Design review of an antibody Fv against a bacterial ferredoxin

The site on this bacterial ferredoxin posed a problem of mixed chemistry. Acidic side chains and polar amides lay among small hydrophobic patches, spread across short helices and cysteine-containing loops. A binder had to cover the nonpolar surface while leaving the neighbouring carboxylates and backbone groups either a partner or access to water.

Target sequence: MAAKATILPENVSGRFSVNSECIDCDLCRQEAPANFTREKMKGYSYVSKQPANEAEQEQCEAALQTCPVDAIAKG

Starting Fv: VH: QVQLQQSGPELVRPGASVKMSCKASGYIISKYLLHWVKQRPGQALEWIGMIIADHDYTTLNQKFRGKATLNVDKSSNTAYMQLSSLTSEDSAVYYCARLAGRYQYWGQGTTLTVSS VL: DIQMTQSPASLSASVGETVTITCRASENIYRSLTWYQQKQGKSPQLLVYNADKLAEGVPSRFSGSGSGTQFSLKINSLQPEDFGGYFCQHFSNGRLTFGGGTKLEVK

Predicted structure:
Amino acid sequence: MAAKATILPENVSGRFSVNSECIDCDLCRQEAPANFTREKMKGYSYVSKQPANEAEQEQCEAALQTCPVDAIAKG
Amino acid sequence: QVQLQQSGPELVRPGASVKMSCKASGYIISKYLLHWVKQRPGQALEWIGMIIADHDYTTLNQKFRGKATLNVDKSSNTAYMQLSSLTSEDSAVYYCARLAGRYQYWGQGTTLTVSS
Amino acid sequence: DIQMTQSPASLSASVGETVTITCRASENIYRSLTWYQQKQGKSPQLLVYNADKLAEGVPSRFSGSGSGTQFSLKINSLQPEDFGGYFCQHFSNGRLTFGGGTKLEVK
Repeated sequence: MAAKATILPENVSGRFSVNSECIDCDLCRQEAPANFTREKMKGYSYVSKQPANEAEQEQCEAALQTCPVDAIAKG
Repeated sequence: QVQLQQSGPELVRPGASVKMSCKASGYIISKYLLHWVKQRPGQALEWIGMIIADHDYTTLNQKFRGKATLNVDKSSNTAYMQLSSLTSEDSAVYYCARLAGRYQYWGQGTTLTVSS
Repeated sequence: DIQMTQSPASLSASVGETVTITCRASENIYRSLTWYQQKQGKSPQLLVYNADKLAEGVPSRFSGSGSGTQFSLKINSLQPEDFGGYFCQHFSNGRLTFGGGTKLEVK
């Protein structure tokens, strides 16, 4: 059975968030580098900035689509 | 400076198994997503599966379930793929690759020939 | 599953011509489309990532464009070294997907 996913604490509030299923694959950070950042000590991604414009919104949507473990949510 | 060095060519009989390797230098292979890809002569690339060993995450293309097994040896910084129950359809070049936007690293390929 | 449809499958052209290769995704993939060149017997070489970003060291005669479901790779003023294979690639939903490829041959 999969463990219950929890929202990672470093996420800034807003539309996008990363949960504990993240496998630190860096794909989201490559898709939306302005919005996703790696937590250095624990080794996962989190939302450090919500999208500020249409281009960043599309990049965050792409990051959600590319996540191999569906760790990114849109609220 | 990042390199993926794959093992040499293999000539095997039908029904056998083969284990090929992909050694990383310049980064820790178990921390990042690694893909395996098949290419038959003159044909398109075909995705076999992917692994990130530090998270016990492995996913295979449905076509390769029961055919391919992916593993990583962290101490040697080397990924392995085993192919079982070989047939002539398994004759191909096999690549390992780390693919992340502008950061793309491909092994040089391992040629597998399955011949009776 | 997202399907990637690449066209044409083969293309003949002369040095100095401009050619365009296309990929169509079966659903919206935003700008998450990668282009590769592959010479016979060699591993793929990155040309374009994120639909329109040229990889380091790739000549400026190469350009990518598109978003959503329609994408193109354009090669201006073909050089002899440009003949070979080309394909697109996308990753989503835990699956790496490749286009069927285009063989670019000298006329």

All structures and binding outcomes here are predictions, with no experimental affinity measurements behind them. Binder residues are marked HC for the heavy chain and LC for the light chain, and unmarked residues belong to the target. Numbering runs sequentially along each chain.

In the starting model, HC I52, HC H55 and HC Y57 of CDR-H2 gathered around I23, with the tyrosine also reaching P68 and V69. In CDR-H3, HC R98 formed a salt bridge with D26 and HC Y103 lay against Q30. The light chain covered the helix from E61 to T66 and hydrogen bonded to E31 through LC S32. Each round was built on and compared with the incumbent, the best design up to that point.

The first round, LC F91->N, ranked about level with the starting design. This CDR-L3 phenylalanine had packed against L27, T66 and P68, whereas asparagine only grazed L27 and T66, and LC S92 lost its contact with Q65. In exchange, LC N93 gained hydrogen bonds to the backbone of T66 and C67 and to D70. The new polar contacts seemed to offset the lost packing, and the edit was not kept.

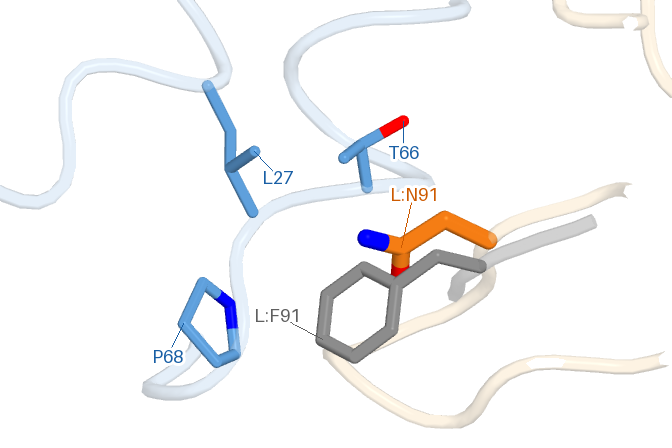
LC F91->N near L27, T66 and P68, with the old side chain in gray, the new one in orange and target residues in blue. Only one of the repeated predictions is pictured each time, with dashes for its possible hydrogen bonds; the discussion ignores those that don't recur across predictions.

Round 2 combined HC Y103->K/LC Y30->S and ranked far worse. The heavy-chain tyrosine had rested on Q30, and the light-chain one, in CDR-L1, on E61, A62 and Q65. The variant could not be placed on the target with confidence. Removing broad aromatic surfaces from both chains was a plausible cause, but the blame could not be divided between the edits.

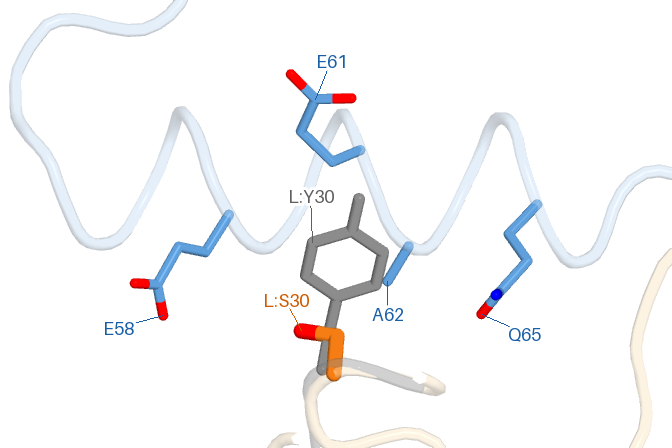
LC Y30->S beside E58, E61, A62 and Q65, with the variant laid onto the earlier design's pose.

With LC Y30->D alone in round 3, computed binding fell steeply. Again no reliable pose emerged. Aspartate was too short to replace the ring along the helix, and it would have brought a negative charge close to E58 and E61. Lost packing and repulsion could both have contributed.

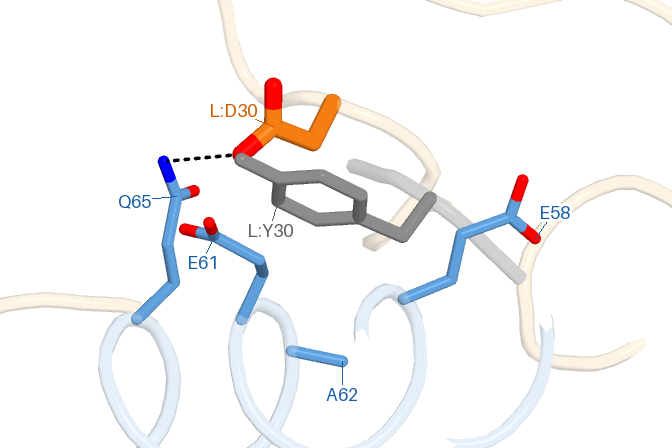
LC Y30->D with target residues E58, E61, A62 and Q65.

Round 4, HC H55->E/HC A100->V, gave a much poorer predicted binder. The histidine had packed on I23 and hydrogen bonded to its backbone, while the CDR-H3 alanine had only brushed D26, L27 and Q30. The variant's position on the target was uncertain. Glutamate could not ordinarily donate a hydrogen bond and added charge near an acidic loop, and branched valine might have crowded the alanine's space, though neither was tested alone.

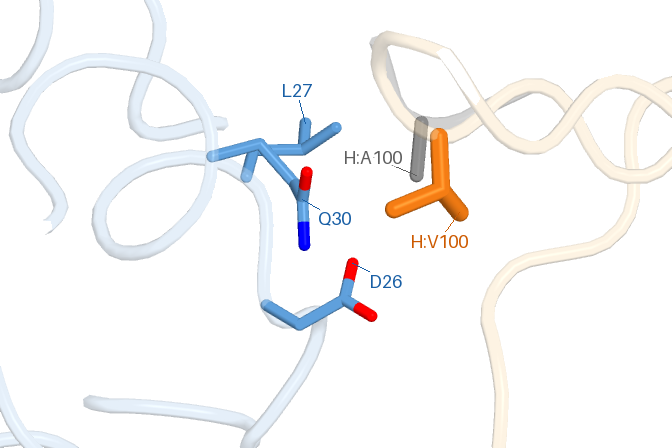
HC A100->V near D26, L27 and Q30, with the variant superimposed on the earlier design's pose.

The modelled interface deteriorated with HC H55->K/HC L99->F in round 5. Lysine still packed on I23 but no longer bonded to its backbone. Phenylalanine, like the CDR-H3 leucine it replaced, made only glancing contact with L27. The missing hydrogen bond was the visible difference, although a cost from fitting the larger ring could not be excluded.

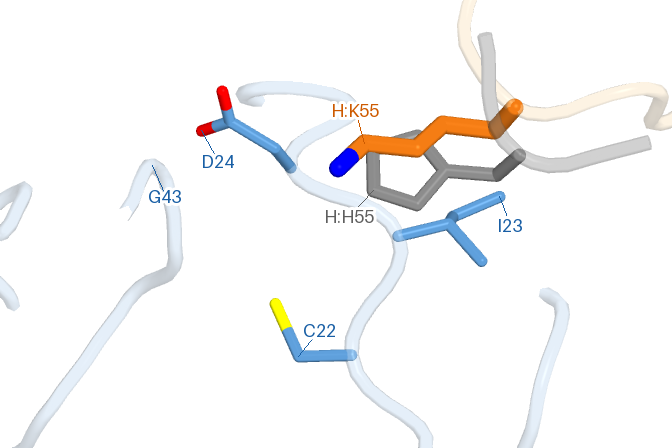
HC H55->K with C22, I23, D24 and G43 of the target.

Round 6 tried LC Y30->R, which ranked far below the incumbent. Arginine formed salt bridges with E58 and E61 and still packed on E61 and A62, but it gave up the tyrosine's contact with Q65. Exposed salt bridges compete with water and restrain a flexible side chain, so they often return little. Since serine, aspartate and arginine had all appeared in much weaker predicted binders, the likeliest reading was that this position needed the ring's flat surface more than any charge.

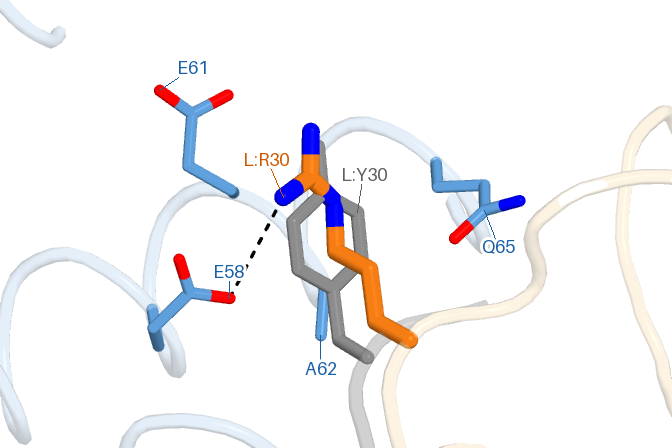
LC Y30->R alongside E58, E61, A62 and Q65.

In round 7, HC A100->S raised computed binding and became the incumbent. Where alanine had merely skimmed the target, serine hydrogen bonded to D26. A hydroxyl adds little bulk and is a good donor to a carboxylate, which probably explained the gain. It came even though LC F91 lost its packing on T66.

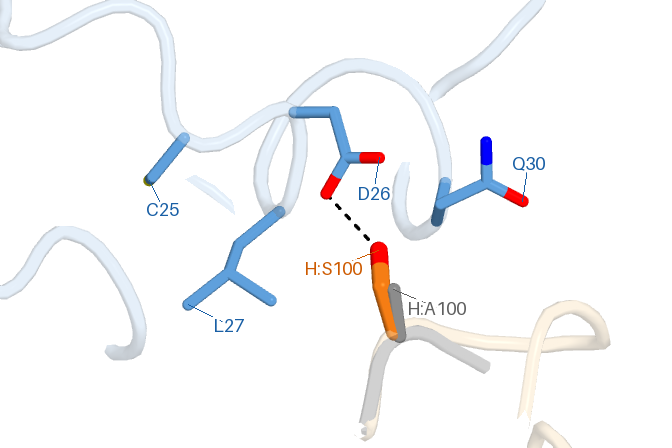
HC A100->S near C25, D26, L27 and Q30.

Round 8 made the edit HC L33->V, and the modelled interface deteriorated sharply. This CDR-H1 leucine had packed on C25 and L27, while the shorter valine touched P68 instead. HC H55 and HC Y57 lost their hydrogen bonds to the target backbone, and the tyrosine also came off I23. New packing of HC Y32 on C25, HC I52 on I23 and LC Y30 on E58 did not compensate. The leucine's reach apparently helped seat the neighbouring CDR-H2 loop.

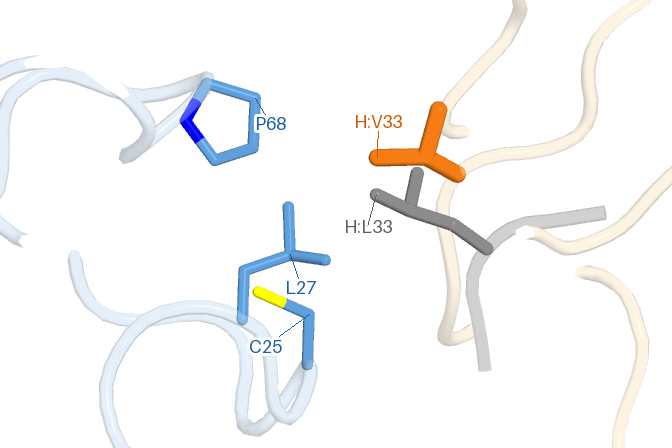
HC L33->V with C25, L27 and P68.

HC I52->L/LC F91->N ranked better in round 9, and both edits were carried forward. In the incumbent, the isoleucine had packed on C25, and leucine, which branches farther from the backbone, spanned both I23 and C25. The asparagine repeated its earlier trade: packing on L27 and P68 dwindled and LC S92 left Q65, while LC N93 bonded to the T66 and C67 backbone and to D70. Its neutral result in round 1 made the leucine a tempting explanation. However, the leucine was never tried alone and the background now included HC S100, so the credit belonged to the pair.

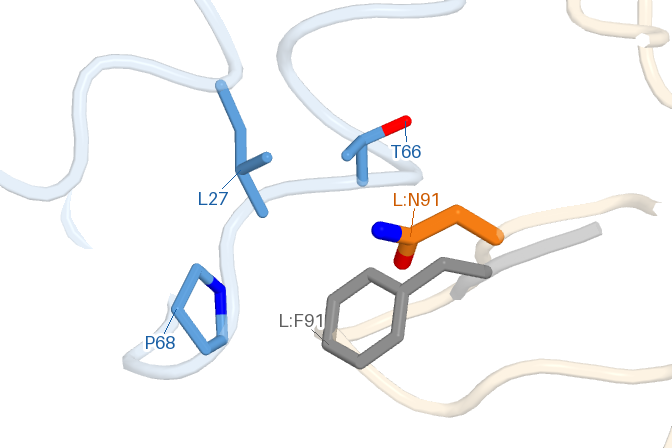
LC F91->N beside L27, T66 and P68.

Computed binding dropped a long way with HC Y57->L/HC R102->Y in round 10. HC Y57 had covered I23, P68 and V69 and hydrogen bonded to the P68 backbone, whereas HC R102 in CDR-H3 had no consistent target contact. No trustworthy pose was found for the variant. The old contacts made the loss of HC Y57 the stronger suspect, though this round could not separate the edits.

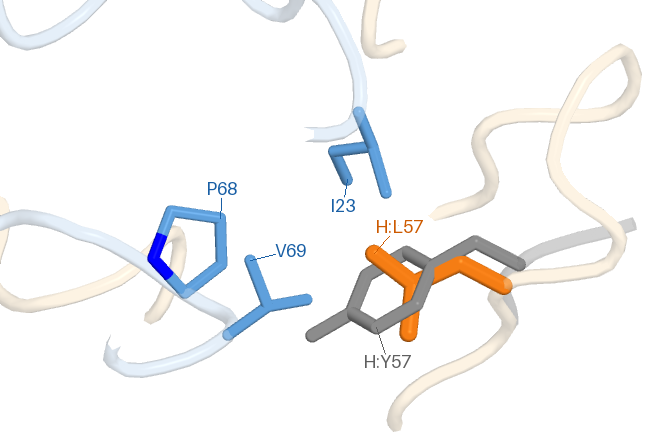
HC Y57->L near I23, P68 and V69, with the variant placed on the earlier design's pose.

Round 11, LC S32->R/LC G94->F, also produced a far poorer predicted binder. The serine had hydrogen bonded to E31, and the glycine had made a backbone-to-backbone hydrogen bond with T66. The variant adopted a different pose, in which arginine packed on I23, paired with D24 and bonded to the G43 backbone, while phenylalanine lay on C25 and L27. One or both large side chains probably could not fit the original arrangement, and the new contacts did not make up for leaving it.

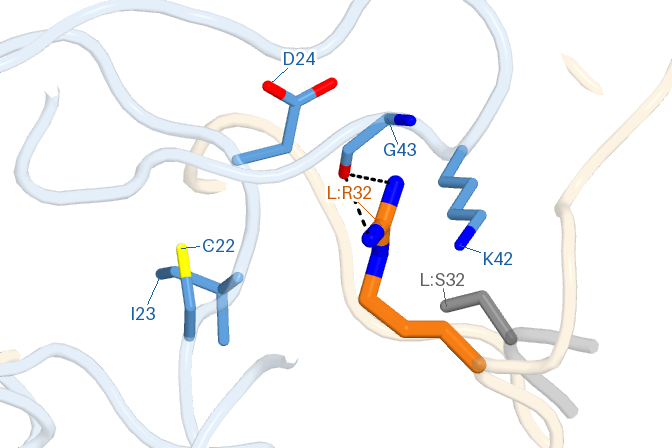
LC S32->R with C22, I23, D24, K42 and G43, with the old binder laid onto the new pose.

Round 12 tested HC Y57->L by itself, and it ranked much worse. Leucine barely reached I23 and V69 and lost both the packing and the hydrogen bond at P68. HC L52 also slipped off C25. This edit alone was therefore enough for a large predicted loss, suggesting that hydrophobicity could not stand in for the tyrosine's length, ring and hydroxyl.

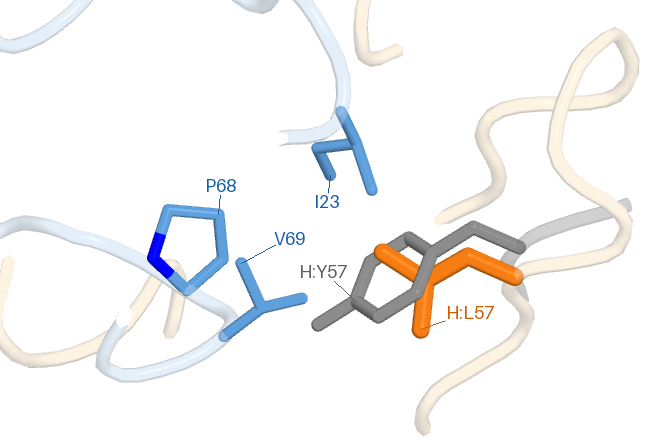
HC Y57->L with I23, P68 and V69.

With LC N28->D in round 13, the modelled interface deteriorated markedly. The CDR-L1 asparagine had hydrogen bonded to Q65 through its own backbone, and aspartate kept no stable contact. Because both residues have the same backbone, the effect was presumably indirect, perhaps through a shifted loop or repulsion from the acidic target.

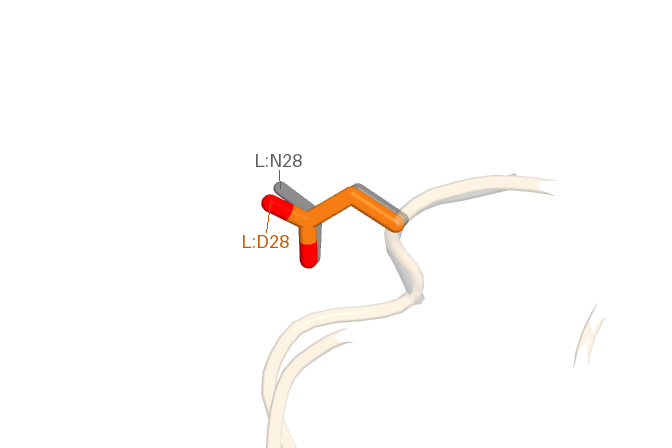
LC N28->D with the old binder laid onto the new pose and no target residue close enough to draw.

HC K31->F left computed binding essentially unchanged in round 14 and was not adopted. Lysine and phenylalanine alike made only marginal contact with D24. This CDR-H1 position appeared too peripheral for either a charge or a ring to matter much.

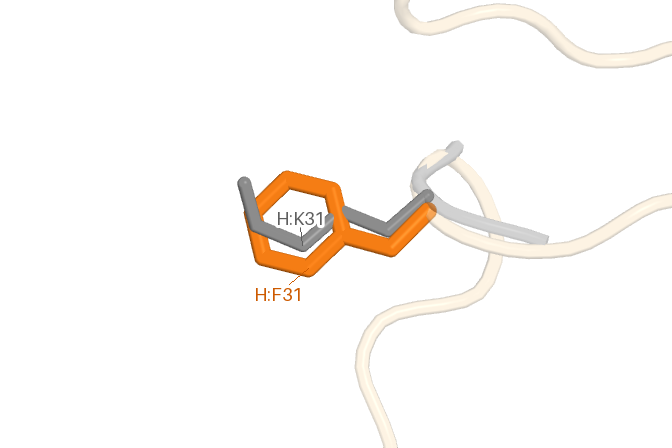
HC K31->F, with no target residue near enough to be shown.

Round 15, HC H55->S, gave a better predicted binder and replaced the incumbent. Serine kept both the packing on I23 and the hydrogen bond to its backbone, so the contacts did not explain the gain. A compact, neutral donor may simply have fitted more easily, which would be consistent with the poorer variants that carried glutamate or lysine here alongside other edits.

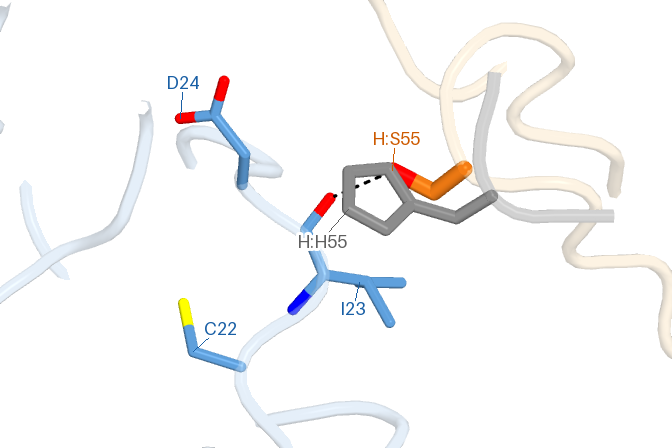
HC H55->S beside C22, I23 and D24.

That design was the best overall, carrying HC I52->L/HC H55->S/HC A100->S/LC F91->N. It ranked far better than the start, and its interface was predicted with confidence. In its model, LC N91 also hydrogen bonded to T66.

Final Fv: VH: QVQLQQSGPELVRPGASVKMSCKASGYIISKYLLHWVKQRPGQALEWIGMILADSDYTTLNQKFRGKATLNVDKSSNTAYMQLSSLTSEDSAVYYCARLSGRYQYWGQGTTLTVSS VL: DIQMTQSPASLSASVGETVTITCRASENIYRSLTWYQQKQGKSPQLLVYNADKLAEGVPSRFSGSGSGTQFSLKINSLQPEDFGGYFCQHNSNGRLTFGGGTKLEVK

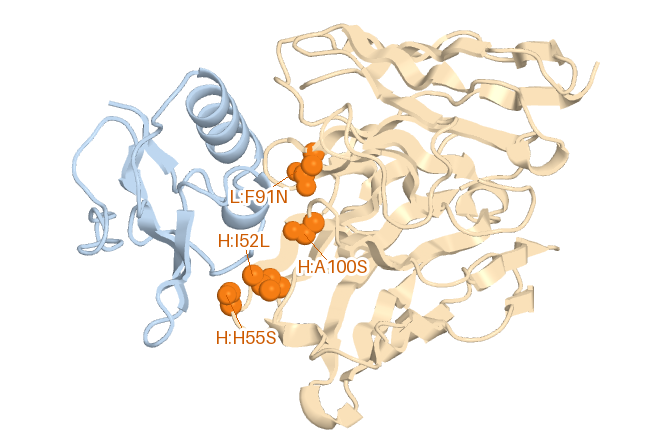
The whole final complex, with the target in pale blue, the binder in pale orange and side chains that differ from the start as orange spheres.

Taken together, the predictions favored shaped packing supported by neutral hydrogen-bonding groups. They most clearly called for tyrosine at HC 57 across I23, P68 and V69, tyrosine at LC 30 along E61, A62 and Q65, and leucine at HC 33 against C25 and L27. Serine suited HC 55, facing the I23 backbone, and HC 100, facing D26. Leucine at HC 52 and asparagine at LC 91 were favored as a pair, with LC N93 bonding along Q65 to C67 and to D70, and asparagine was preferred at LC 28. HC Y103, LC S32 and LC G94 also looked worth keeping, though they were changed only in combinations. The models argued against shortening the main packing residues, adding carboxylates near this acidic surface, enlarging the small light-chain contacts, and trading a well-seated ring for salt bridges.